# Sequence Changes in a Nanobody Against a Dps-Family Ferritin-Like Protein

The target is a DNA-binding ferritin-like protein of the Dps family, from Micromonosporaceae; the binder is a nanobody.

Target sequence: MGIQDIVEGKKQWRAHVARVKALPPDYQIVYKEMQKYLFKVGPIDLADGRLLPEIVDFFEEGVASGKGVLELIGKDVAAFCDDLIKDTRTYADVYQESISANPGTAEK

Starting nanobody sequence: EVQLVESGGGVVQPGGSLRLSCVASRISLRLREIAWYRQTPGNQRDWLATIRGIGTKDYADSVKGRFTVSRDNAKNTVYLQMNSLRPEDTALYYCRDKRLDYWGQGTLVTVSS

The predicted pose of the binder on its target:
């Protein structure tokens, strides 16, 4: 990873944060809840860097359509997140598969 | 703006197959609840199939086992694979983003000998 890649990554993250801060307060609260939940679960889709920006894309369209955040995603934020990642693998799943392939190396 | 565009309709003989595509401009379909509907001349819009989240799928009983909905995130495309087509499947087929209520303009499927 070169210096230009590091600078570009910081610019992209700052732009993403600015997009979130521009959302209405109800959307910002739910976004932060979703972000916290997704980082805790650890779906491997986070690694491609597209999941969080795509959520903001969806929220921005909900705002443009005149919808409140719960009208857009439903009242159960965790259920919405679970549905998004239902059939994807998580970092815990990848680790467990590694342990199953090498039983004598399990961490305690 | 945002548009959903259906394609892949056409004329096919009974027992044949078609694959319909739903492509979106300016939005990612990855997170969307996308559904397929069809409309016959009698102004009925019947729900057929829904794909949501990363791949949860539901089907109407009338098409279960014959139609398959899928999504290719790299191509930003949702598909409806229609097999064992019958004359009663003749209709205008639409895709819809259910949460934002975006509709395509439709693609015509005609099943006739």
């Amino acid at each position: 990873m070169g210096i230009q890649d590091i600078v570009e990554g910081k610019k992209q993250w700052r732009a993403h944060v600015a997009r979130v801060k521009a959302l209405p307060p109800d959307y910002q609260i739910v976004y932060k809840e979703m972000q916290k939940y997704l980082f805790k679960v650890g779906p491997i889709d986070l690694a491609d860097g597209r999941l969080l920006p795509e959520i903001v894309d969806f929220f921005e369209e909900g705002v443009a359509s005149g919808k409140g955040v719960l009208e857009l995603i439903g009242k159960d934020v965790a259920a919405f997140c679970d549905d998004l990642i239902k059939d994807t693998r998580t970092y815990a799943d990848v680790y467990q598969e590694s342990i199953s392939a090498n039983p004598g190396t399990a961490e305690k | 703006e945002v548009q959903l565009v259906e394609s892949g309709g056409g004329v096919v003989q009974p027992g044949g197959s078609l694959r319909l595509s739903c492509v979106a401009s300016r939005i990612s379909l990855r997170l969307r609840e996308i559904a397929w509907y069809r409309q016959t001349p009698g102004n009925q819009r019947d729900w057929l199939a829904t794909i949501r989240g990363i791949g949860t799928k539901d089907y109407a009983d009338s098409v279960k086992g014959r139609f398959t909905v899928s999504r290719d995130n790299a191509k930003n495309t949702v598909y409806l694979q229609m097999n064992s087509l019958r004359p009663e499947d003749t209709a205008l087929y639409y895709c819809r983003d259910k949460r934002l209520d975006y509709w395509g303009q439709g693609t015509l499927v005609t099943v006739s000998s």

Every structure and every outcome below comes from computational prediction; none has been measured at the bench. Residues are numbered sequentially along each chain shown.

## 1. p.Gly53Lys

The first mutant carries p.Gly53Lys, in CDR2 of the nanobody. It underperforms the reference, here the starting design, in silico. Neither protein is placed on the target with confidence, so no contact of residue 53 can be read before or after. Glycine has no side chain, whereas lysine is long and positively charged; that added bulk may be poorly tolerated, but this is only an inference. The starting design remains the reference.

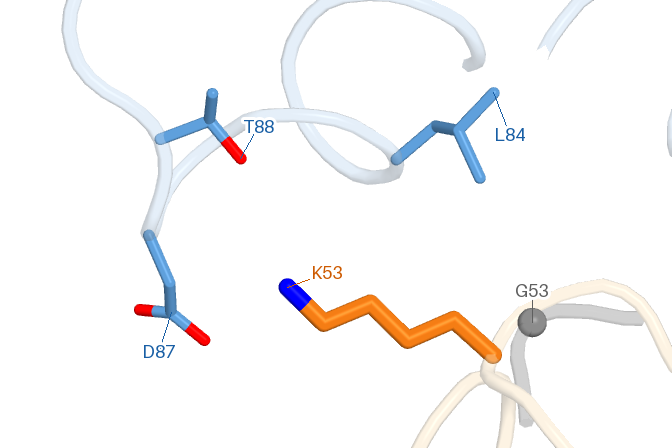
Close-up of p.Gly53Lys, with the old side chain gray, the new one orange and the target's Leu84, Asp87 and Thr88 blue; the old binder is laid onto the new pose. These views use one predicted model apiece and draw its polar contacts as dashes; some don't hold up in repeat predictions, and the text doesn't count them.

## 2. p.Arg52Tyr, p.Thr56Val and p.Arg99Leu

This mutant combines p.Arg52Tyr and p.Thr56Val in CDR2 with p.Arg99Leu in CDR3. The predicted effect is negative. Two positive charges disappear and a polar threonine becomes greasy, but the modelled complex is too uncertain to show what any of the three residues does at the target, before or after. The loss belongs to the set, not to any single change, and the reference is unchanged.

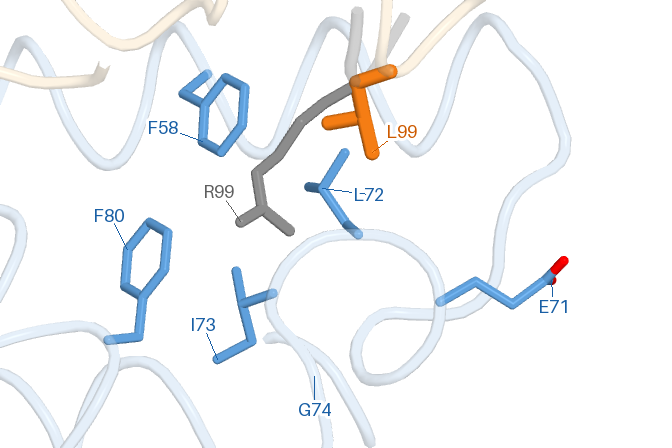
Close-up of p.Arg99Leu, showing the target's Phe58, Glu71, Leu72, Ile73, Gly74 and Phe80.

## 3. p.Arg30Lys, p.Leu31Glu and p.Arg52Asn

Here p.Arg30Lys and p.Leu31Glu alter neighboring CDR1 positions, and p.Arg52Asn alters CDR2. The result is a predicted loss, and the reference stays in place. Lysine keeps the positive charge at position 30, while glutamate puts a negative charge where leucine was hydrophobic. The second swap is the sharper chemical break and may contribute, although the changes come together and no reliable contacts are available to separate them.

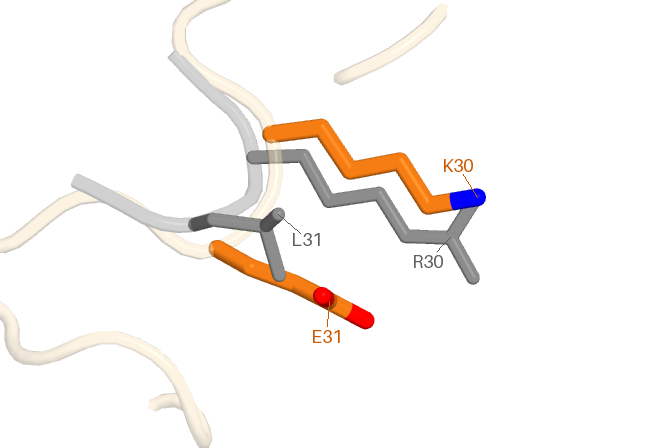
Close-up of p.Arg30Lys and p.Leu31Glu, with the old binder laid onto the new pose and no target residue close enough to be drawn.

## 4. p.Arg52Ser and p.Leu100Ile

The next mutant pairs p.Arg52Ser in CDR2 with p.Leu100Ile in CDR3. In silico it performs on a par with the reference, which is therefore kept. Serine is small and uncharged where arginine was long and positive; isoleucine preserves the hydrophobic character of leucine at nearly the same size. The conservative nature of the second change may help explain the flat result. The binding pose is unresolved on both sides of the comparison, so the contacts add nothing.

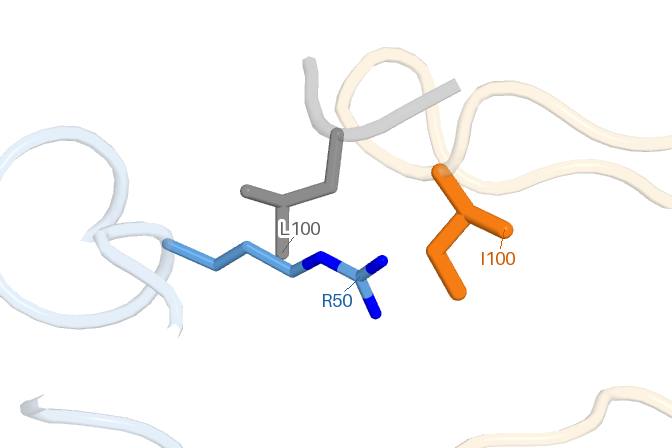
Close-up of p.Leu100Ile, showing the target's Arg50, with the old binder laid onto the new pose.

## 5. p.Arg52Ser

This mutant carries p.Arg52Ser alone, in CDR2. The predicted effect is again neutral, and the starting design stays as the reference. Arg52 has no dependable contact in the reference model; Ser52 is modelled with a hydrogen bond to the target's Glu61. A polar hydroxyl suits an acidic partner, yet this one bond brings no computed advantage. The arginine side chain therefore seems dispensable in this starting background.

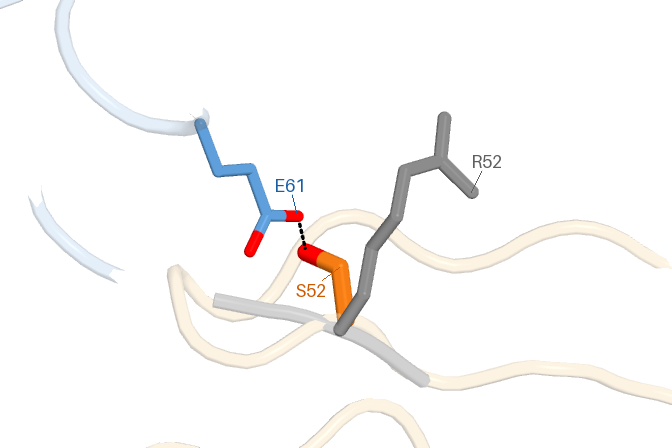
Close-up of p.Arg52Ser, showing the target's Glu61, with the old binder laid onto the new pose.

## 6. p.Gly53Ile and p.Arg99Asn

Two loops change in this mutant: p.Gly53Ile in CDR2 and p.Arg99Asn in CDR3. It underperforms in silico, and nothing is carried forward. Isoleucine adds a branched hydrophobic side chain where there was none, and asparagine removes a positive charge along with much of the arginine's length. Either could matter. With no trustworthy placement of the binder before or after, the contacts cannot say which.

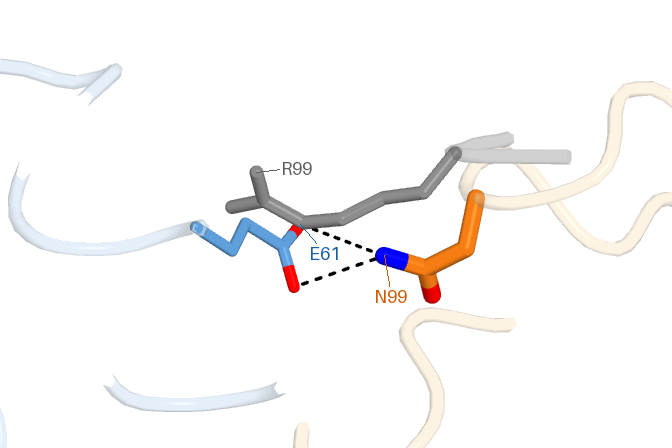
Close-up of p.Arg99Asn, showing the target's Glu61, with the old binder laid onto the new pose.

## 7. p.Arg30Lys and p.Ile54Lys

This mutant joins p.Arg30Lys in CDR1 to p.Ile54Lys in CDR2. The modelled interface deteriorates relative to the reference, which stays the starting design. At position 30 the charge is conserved; at position 54 a hydrophobic side chain gives way to a long, charged one. The latter is the larger chemical shift, but the two are not tested apart here, and the contacts of both residues remain undefined.

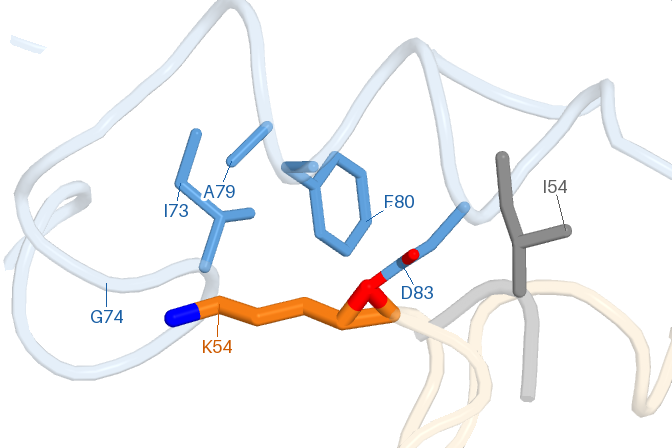
Close-up of p.Ile54Lys, showing the target's Ile73, Gly74, Ala79, Phe80 and Asp83, with the old binder laid onto the new pose.

## 8. p.Leu31Asp

A single CDR1 change, p.Leu31Asp, defines this mutant. It yields a predicted loss, so Leu31 is retained in the reference. No contact of either residue is modelled reliably. Since the change stands alone, the outcome can at least be assigned to position 31: replacing a hydrophobic side chain with a short, negatively charged one is unfavorable in the prediction, plausibly because this position needs to bury a nonpolar group.

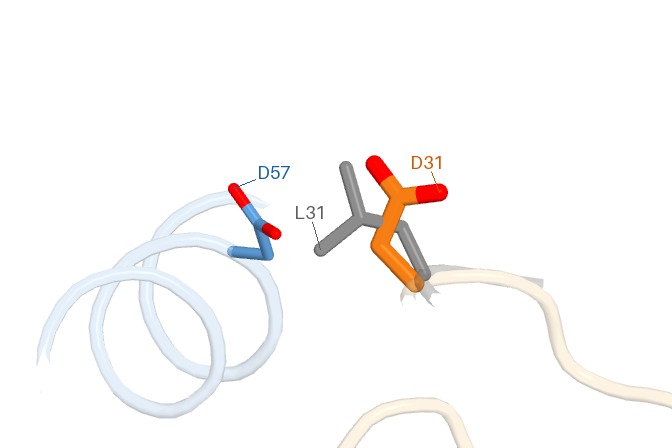
Close-up of p.Leu31Asp, showing the target's Asp57, with the old binder laid onto the new pose.

## 9. p.Ile54Gly

In this mutant p.Ile54Gly removes the side chain at position 54 of CDR2. It outperforms the reference in silico and becomes the new one. Ile54 has no reliably modelled contact, whereas Gly54 makes a backbone-to-backbone hydrogen bond with the target's Asp83. A likely reason is size: without a bulky side chain, the loop can bring its backbone close to the target. All later mutants are compared with a design carrying Gly54 until another replaces it.

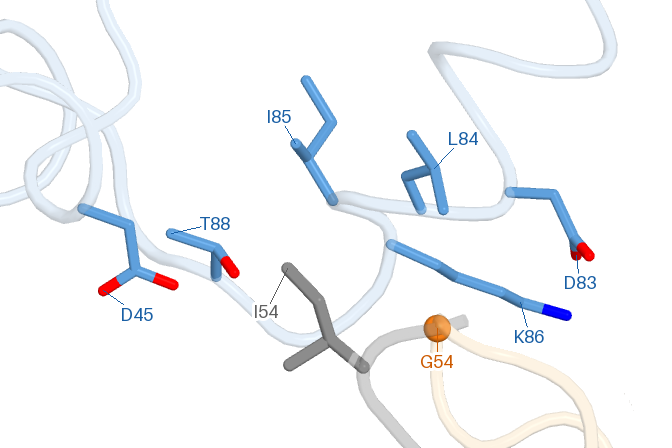
Close-up of p.Ile54Gly, showing the target's Asp45, Asp83, Leu84, Ile85, Lys86 and Thr88.

## 10. p.Arg52Asn and p.Gly54Gln

Both changes in this mutant, p.Arg52Asn and p.Gly54Gln, lie in CDR2. The predicted loss is large, and the Gly54 design remains the reference. There, Arg52 forms a salt bridge with the target's Asp83, and the backbone of Gly54 hydrogen-bonds to the backbone of the same residue. In the mutant neither position has a dependable contact. Glutamine restores a sizeable side chain where glycine has none, which may crowd the loop, though the pair does not reveal how much each change costs.

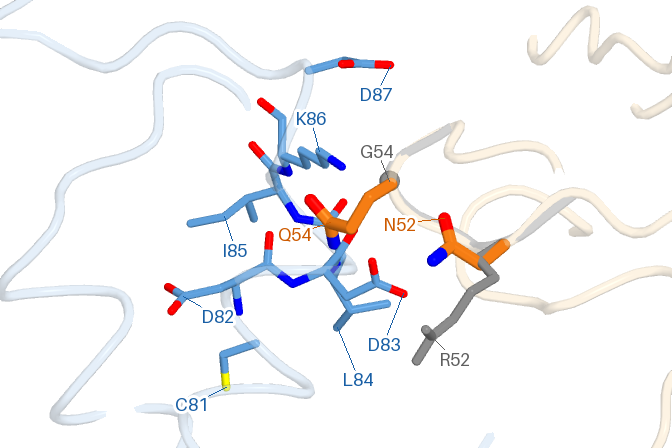
Close-up of p.Arg52Asn and p.Gly54Gln, showing the target's Cys81, Asp82, Asp83, Leu84, Ile85, Lys86 and Asp87, with the variant laid onto the earlier design's pose.

## 11. p.Arg30Val, p.Leu31Phe and p.Tyr102Arg

This mutant brings together p.Arg30Val and p.Leu31Phe in CDR1 and p.Tyr102Arg in CDR3. It falls far below the reference in silico, and none of the three is kept. In the reference, Arg30 forms salt bridges with the target's Asp45, Asp48 and Glu54; Leu31 packs against Glu54, Ile55 and Leu84; Tyr102 hydrogen-bonds to Glu61. The mutant's pose is too uncertain to show any replacement contacts. The collapse therefore belongs to the combination, and its cause stays open.

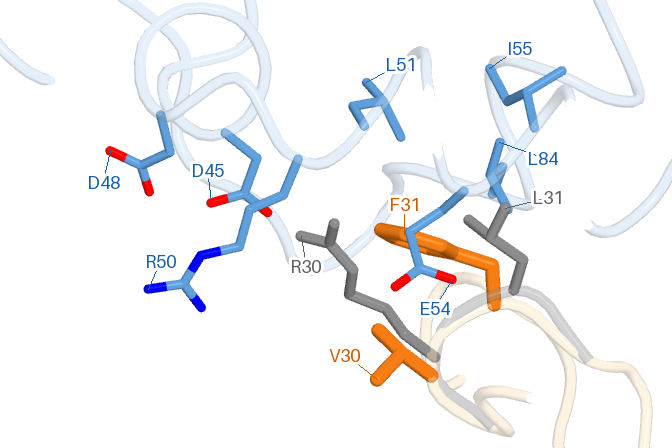
Close-up of p.Arg30Val and p.Leu31Phe, showing the target's Asp45, Asp48, Arg50, Leu51, Glu54, Ile55 and Leu84.

## 12. p.Leu31Phe and p.Gly53Thr

Here p.Leu31Phe in CDR1 accompanies p.Gly53Thr in CDR2. The predicted gain is large, and both changes enter the new reference. Leu31 packs against the target's Glu54, Ile55 and Leu84; Phe31 keeps these and adds Phe58. At position 53, glycine's faint contact with Asp83 and Leu84 becomes definite packing of threonine on Asp83. Ile27 also settles on Asp57 and Phe58, while Arg30 exchanges its salt bridges to Asp48 and Glu54 for a hydrogen bond to the backbone of Leu84. Phenylalanine's larger, aromatic surface plausibly suits this hydrophobic patch, but the gain is shared by the pair.

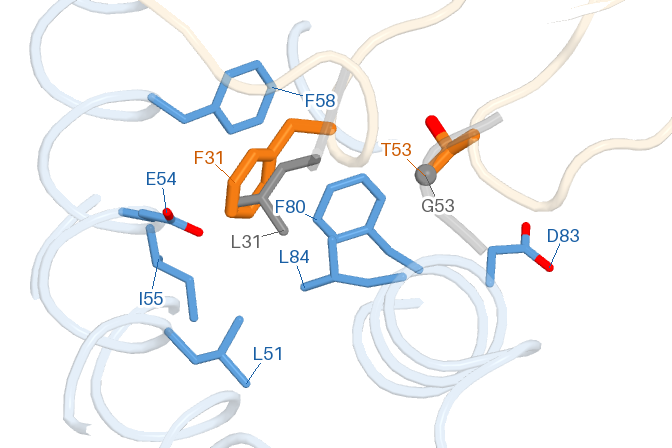
Close-up of p.Leu31Phe and p.Gly53Thr, showing the target's Leu51, Glu54, Ile55, Phe58, Phe80, Asp83 and Leu84.

## 13. p.Arg30Leu and p.Phe31Leu

Two adjacent CDR1 residues become leucine in this mutant, through p.Arg30Leu and p.Phe31Leu. It is far worse than the reference in the prediction, and Arg30 and Phe31 are retained. Arg30 makes a salt bridge with the target's Asp45 and touches Leu84 through both packing and a backbone hydrogen bond; Leu30 packs on Leu84, Asp87 and Thr88 instead. Leu31 still covers Glu54, Ile55, Phe58 and Leu84, and reaches Phe80. Losing the aromatic ring may matter, but with so much packing preserved, the contacts do not account for so large a drop.

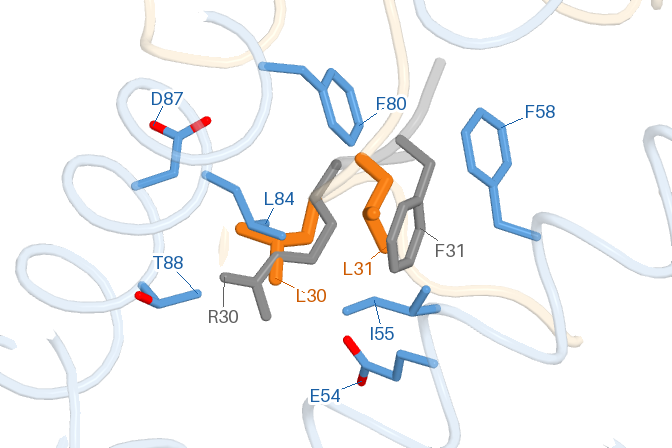
Close-up of p.Arg30Leu and p.Phe31Leu, showing the target's Glu54, Ile55, Phe58, Phe80, Leu84, Asp87 and Thr88.

## 14. p.Arg30Phe

The only change in this mutant is p.Arg30Phe, in CDR1. The modelled interface deteriorates markedly, so Arg30 stays. Arginine's contacts with the target's Asp45 and Leu84 give way to packing on Leu51. Elsewhere, Ile27 leaves Asp57 and Phe58, and Asp101 leaves Lys67, although Arg32 now packs on Phe58 and Gly54 regains its backbone bond with Asp83. A bulky aromatic ring at position 30 may disturb the neighboring contacts; that reading is an inference from its size.

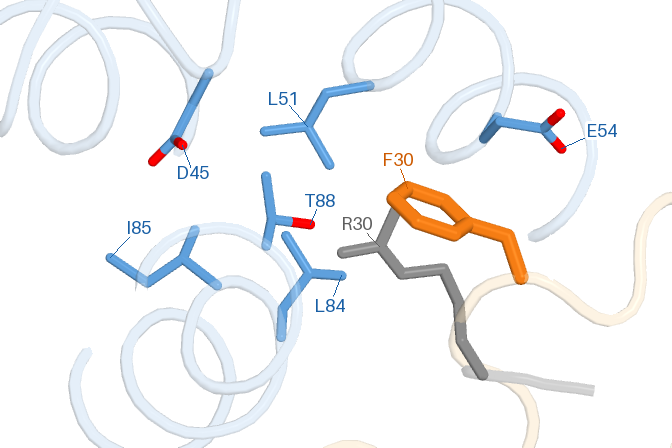
Close-up of p.Arg30Phe, showing the target's Asp45, Leu51, Glu54, Leu84, Ile85 and Thr88.

## 15. p.Leu29Ile, p.Arg30Val and p.Arg32Met

This mutant changes three CDR1 positions: p.Leu29Ile, p.Arg30Val and p.Arg32Met. It outperforms the reference in silico, and all three changes are carried forward. Positions 29 and 32 have no stable target contact before or after. Arg30 gives up its interactions with the target's Asp45 and Leu84, and Val30 packs on Asp87. Phe31 now also reaches Leu51, Thr53 reaches Phe80 and Val2 reaches Glu61, while Asp101 loses its salt bridge with Lys67. Valine's compact side chain may let its neighbors sit closer, but the individual contributions are not separated.

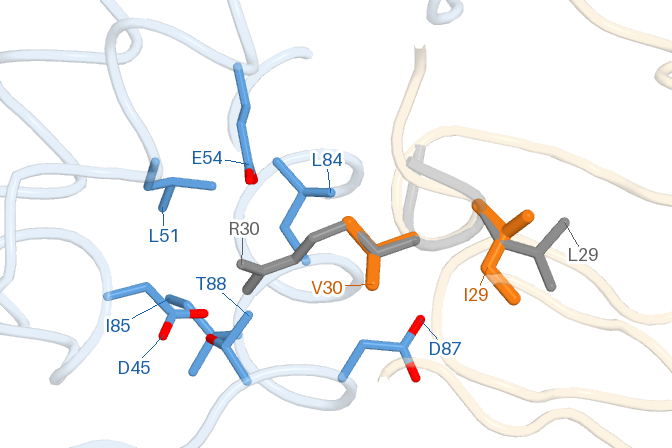
Close-up of p.Leu29Ile and p.Arg30Val, showing the target's Asp45, Leu51, Glu54, Leu84, Ile85, Asp87 and Thr88.

## 16. p.Tyr102Gln

In CDR3, p.Tyr102Gln replaces an aromatic residue with a polar, uncharged one. The predicted effect is neutral, and the reference keeps Tyr102. Tyrosine hydrogen-bonds to the target's Glu61 and Ser65; glutamine retains only a marginal contact with Ser65. Meanwhile, Arg99 gains a hydrogen bond to the backbone of Ile73, which may offset the loss. Tyrosine's hydrogen bonds thus appear useful but not decisive in the model.

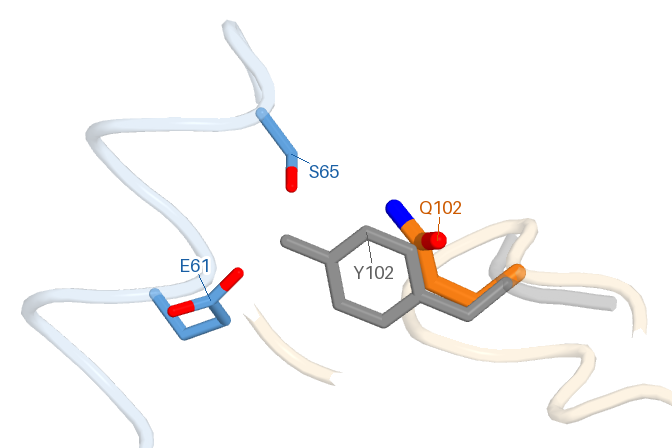
Close-up of p.Tyr102Gln, showing the target's Glu61 and Ser65.

## 17. p.Val30Tyr

This mutant carries p.Val30Tyr in CDR1. It underperforms in silico, leaving Val30 in the reference. Valine packs only on the target's Asp87, whereas tyrosine spreads over Leu51, Leu84, Asp87 and Thr88 and hydrogen-bonds to the backbone of Leu84. Arg99 also gains a bond to the backbone of Ile73, but Phe31 no longer packs on Phe80. The broader local contact does not explain the loss; the size of the aromatic side chain may carry a cost that the contacts do not show.

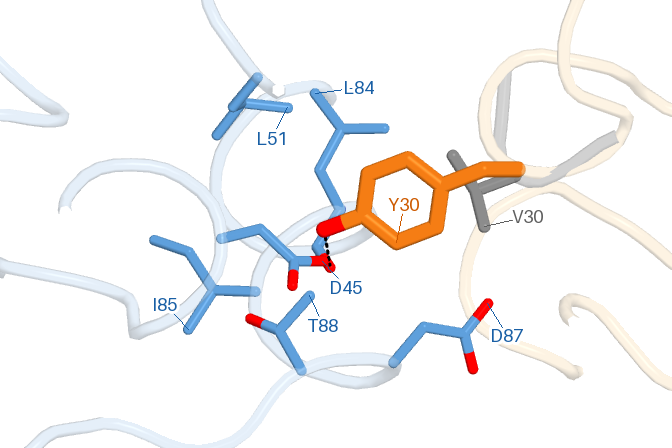
Close-up of p.Val30Tyr, showing the target's Asp45, Leu51, Leu84, Ile85, Asp87 and Thr88.

## 18. p.Thr53Ile

At position 53 of CDR2, p.Thr53Ile exchanges a polar side chain for a nonpolar one of similar shape. The outcome is a predicted loss, and Thr53 is kept. Both residues pack on the target's Phe80 and Asp83, so the direct contacts look alike. The differences lie nearby: Phe31 loses Leu51, and Arg99 loses Phe58. Threonine's hydroxyl may be better suited than a purely hydrophobic group to a site beside the acidic Asp83.

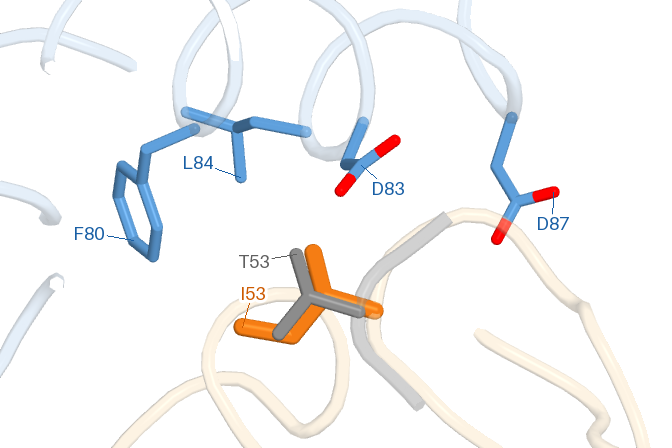
Close-up of p.Thr53Ile, showing the target's Phe80, Asp83, Leu84 and Asp87.

## 19. p.Phe31Leu and p.Gly55Tyr

This mutant combines p.Phe31Leu in CDR1 with p.Gly55Tyr in CDR2. It underperforms the reference in silico, and neither change is adopted. Leu31 keeps most of phenylalanine's packing but loses the target's Leu51. Tyr55 packs on Asp87, which Gly55 only grazes. Ser28 gains Glu54, Arg52 forms a salt bridge with Asp83 and Thr53 reaches Leu84; against this, Ile27 loses Asp57 and Arg71 loses its salt bridge with Asp87. Leucine's smaller, non-aromatic surface may fill the site less well, though the second change prevents a firm assignment.

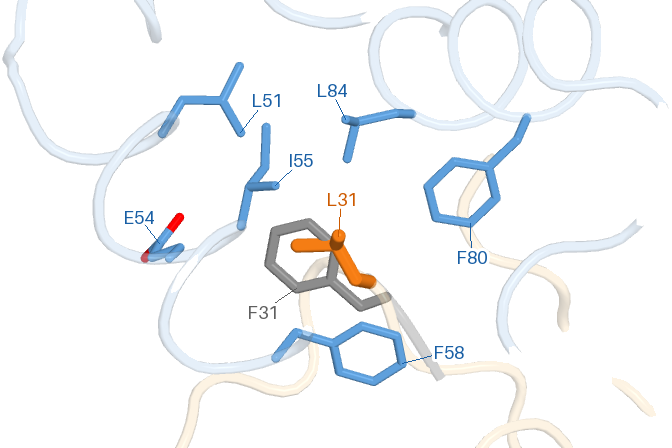
Close-up of p.Phe31Leu, showing the target's Leu51, Glu54, Ile55, Phe58, Phe80 and Leu84.

## The best design and what the target wants

The best design overall is the mutant from section 15, which also carries the earlier Gly54, Phe31 and Thr53. It far outperforms the starting design in silico, and its modelled pose is confident.

Best nanobody sequence: EVQLVESGGGVVQPGGSLRLSCVASRISIVFMEIAWYRQTPGNQRDWLATIRTGGTKDYADSVKGRFTVSRDNAKNTVYLQMNSLRPEDTALYYCRDKRLDYWGQGTLVTVSS

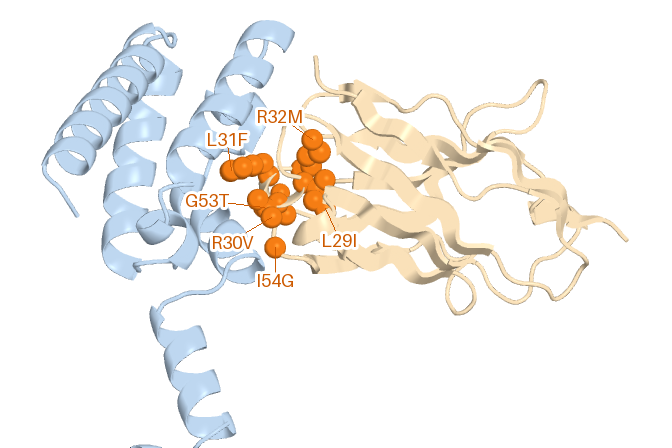
The whole final complex, with the target pale blue, the binder pale orange and the side chains that differ from the start shown as orange spheres.

The predictions favor a hydrophobic anchor from CDR1, ringed by polar and charged contacts. Position 31 is the center: Phe31 packs among the target's Leu51, Ile55, Phe58, Phe80 and Leu84, beside Glu54. A large aromatic side chain is favored there. Aspartate is unfavorable on its own, glutamate appears only in a losing combination, and leucine loses twice as a replacement for phenylalanine, each time alongside another change.

Next to it, position 30 favors compact valine over phenylalanine or tyrosine. Arginine can pair with Asp45, yet the design that replaces it scores better, with two other changes present.

In CDR2, position 54 favors glycine, whose backbone bonds to Asp87 in the final model; side chains there are best avoided. Position 53 favors small, polar threonine over isoleucine, and lysine already loses to glycine in the starting background. Tyrosine at position 55 is doubtful, having been tried only in a pair.

In CDR3, Arg99 packs on Phe58 and Phe80 and bonds to the backbone of Leu72. Its replacements by leucine and asparagine occur only in losing combinations, so keeping it is prudent rather than proven. Leu100 adds hydrophobic packing on Phe58 and Leu72, and isoleucine looks tolerable there. Tyr102 bonds to Glu61 and Ser65, but glutamine does about as well.

The target's acidic rim also meets Arg26, which pairs with Glu61, and Arg71, which pairs with Asp87. Ile27 packs along Asp57, Phe58 and Glu61, and Asn73 bonds to the backbone of Asp87. None of these four is varied here, so their importance rests on the modelled contacts alone. Positive charge suits this rim where it can reach an acidic partner, but the lysine results at positions 53 and 54 caution against adding it indiscriminately.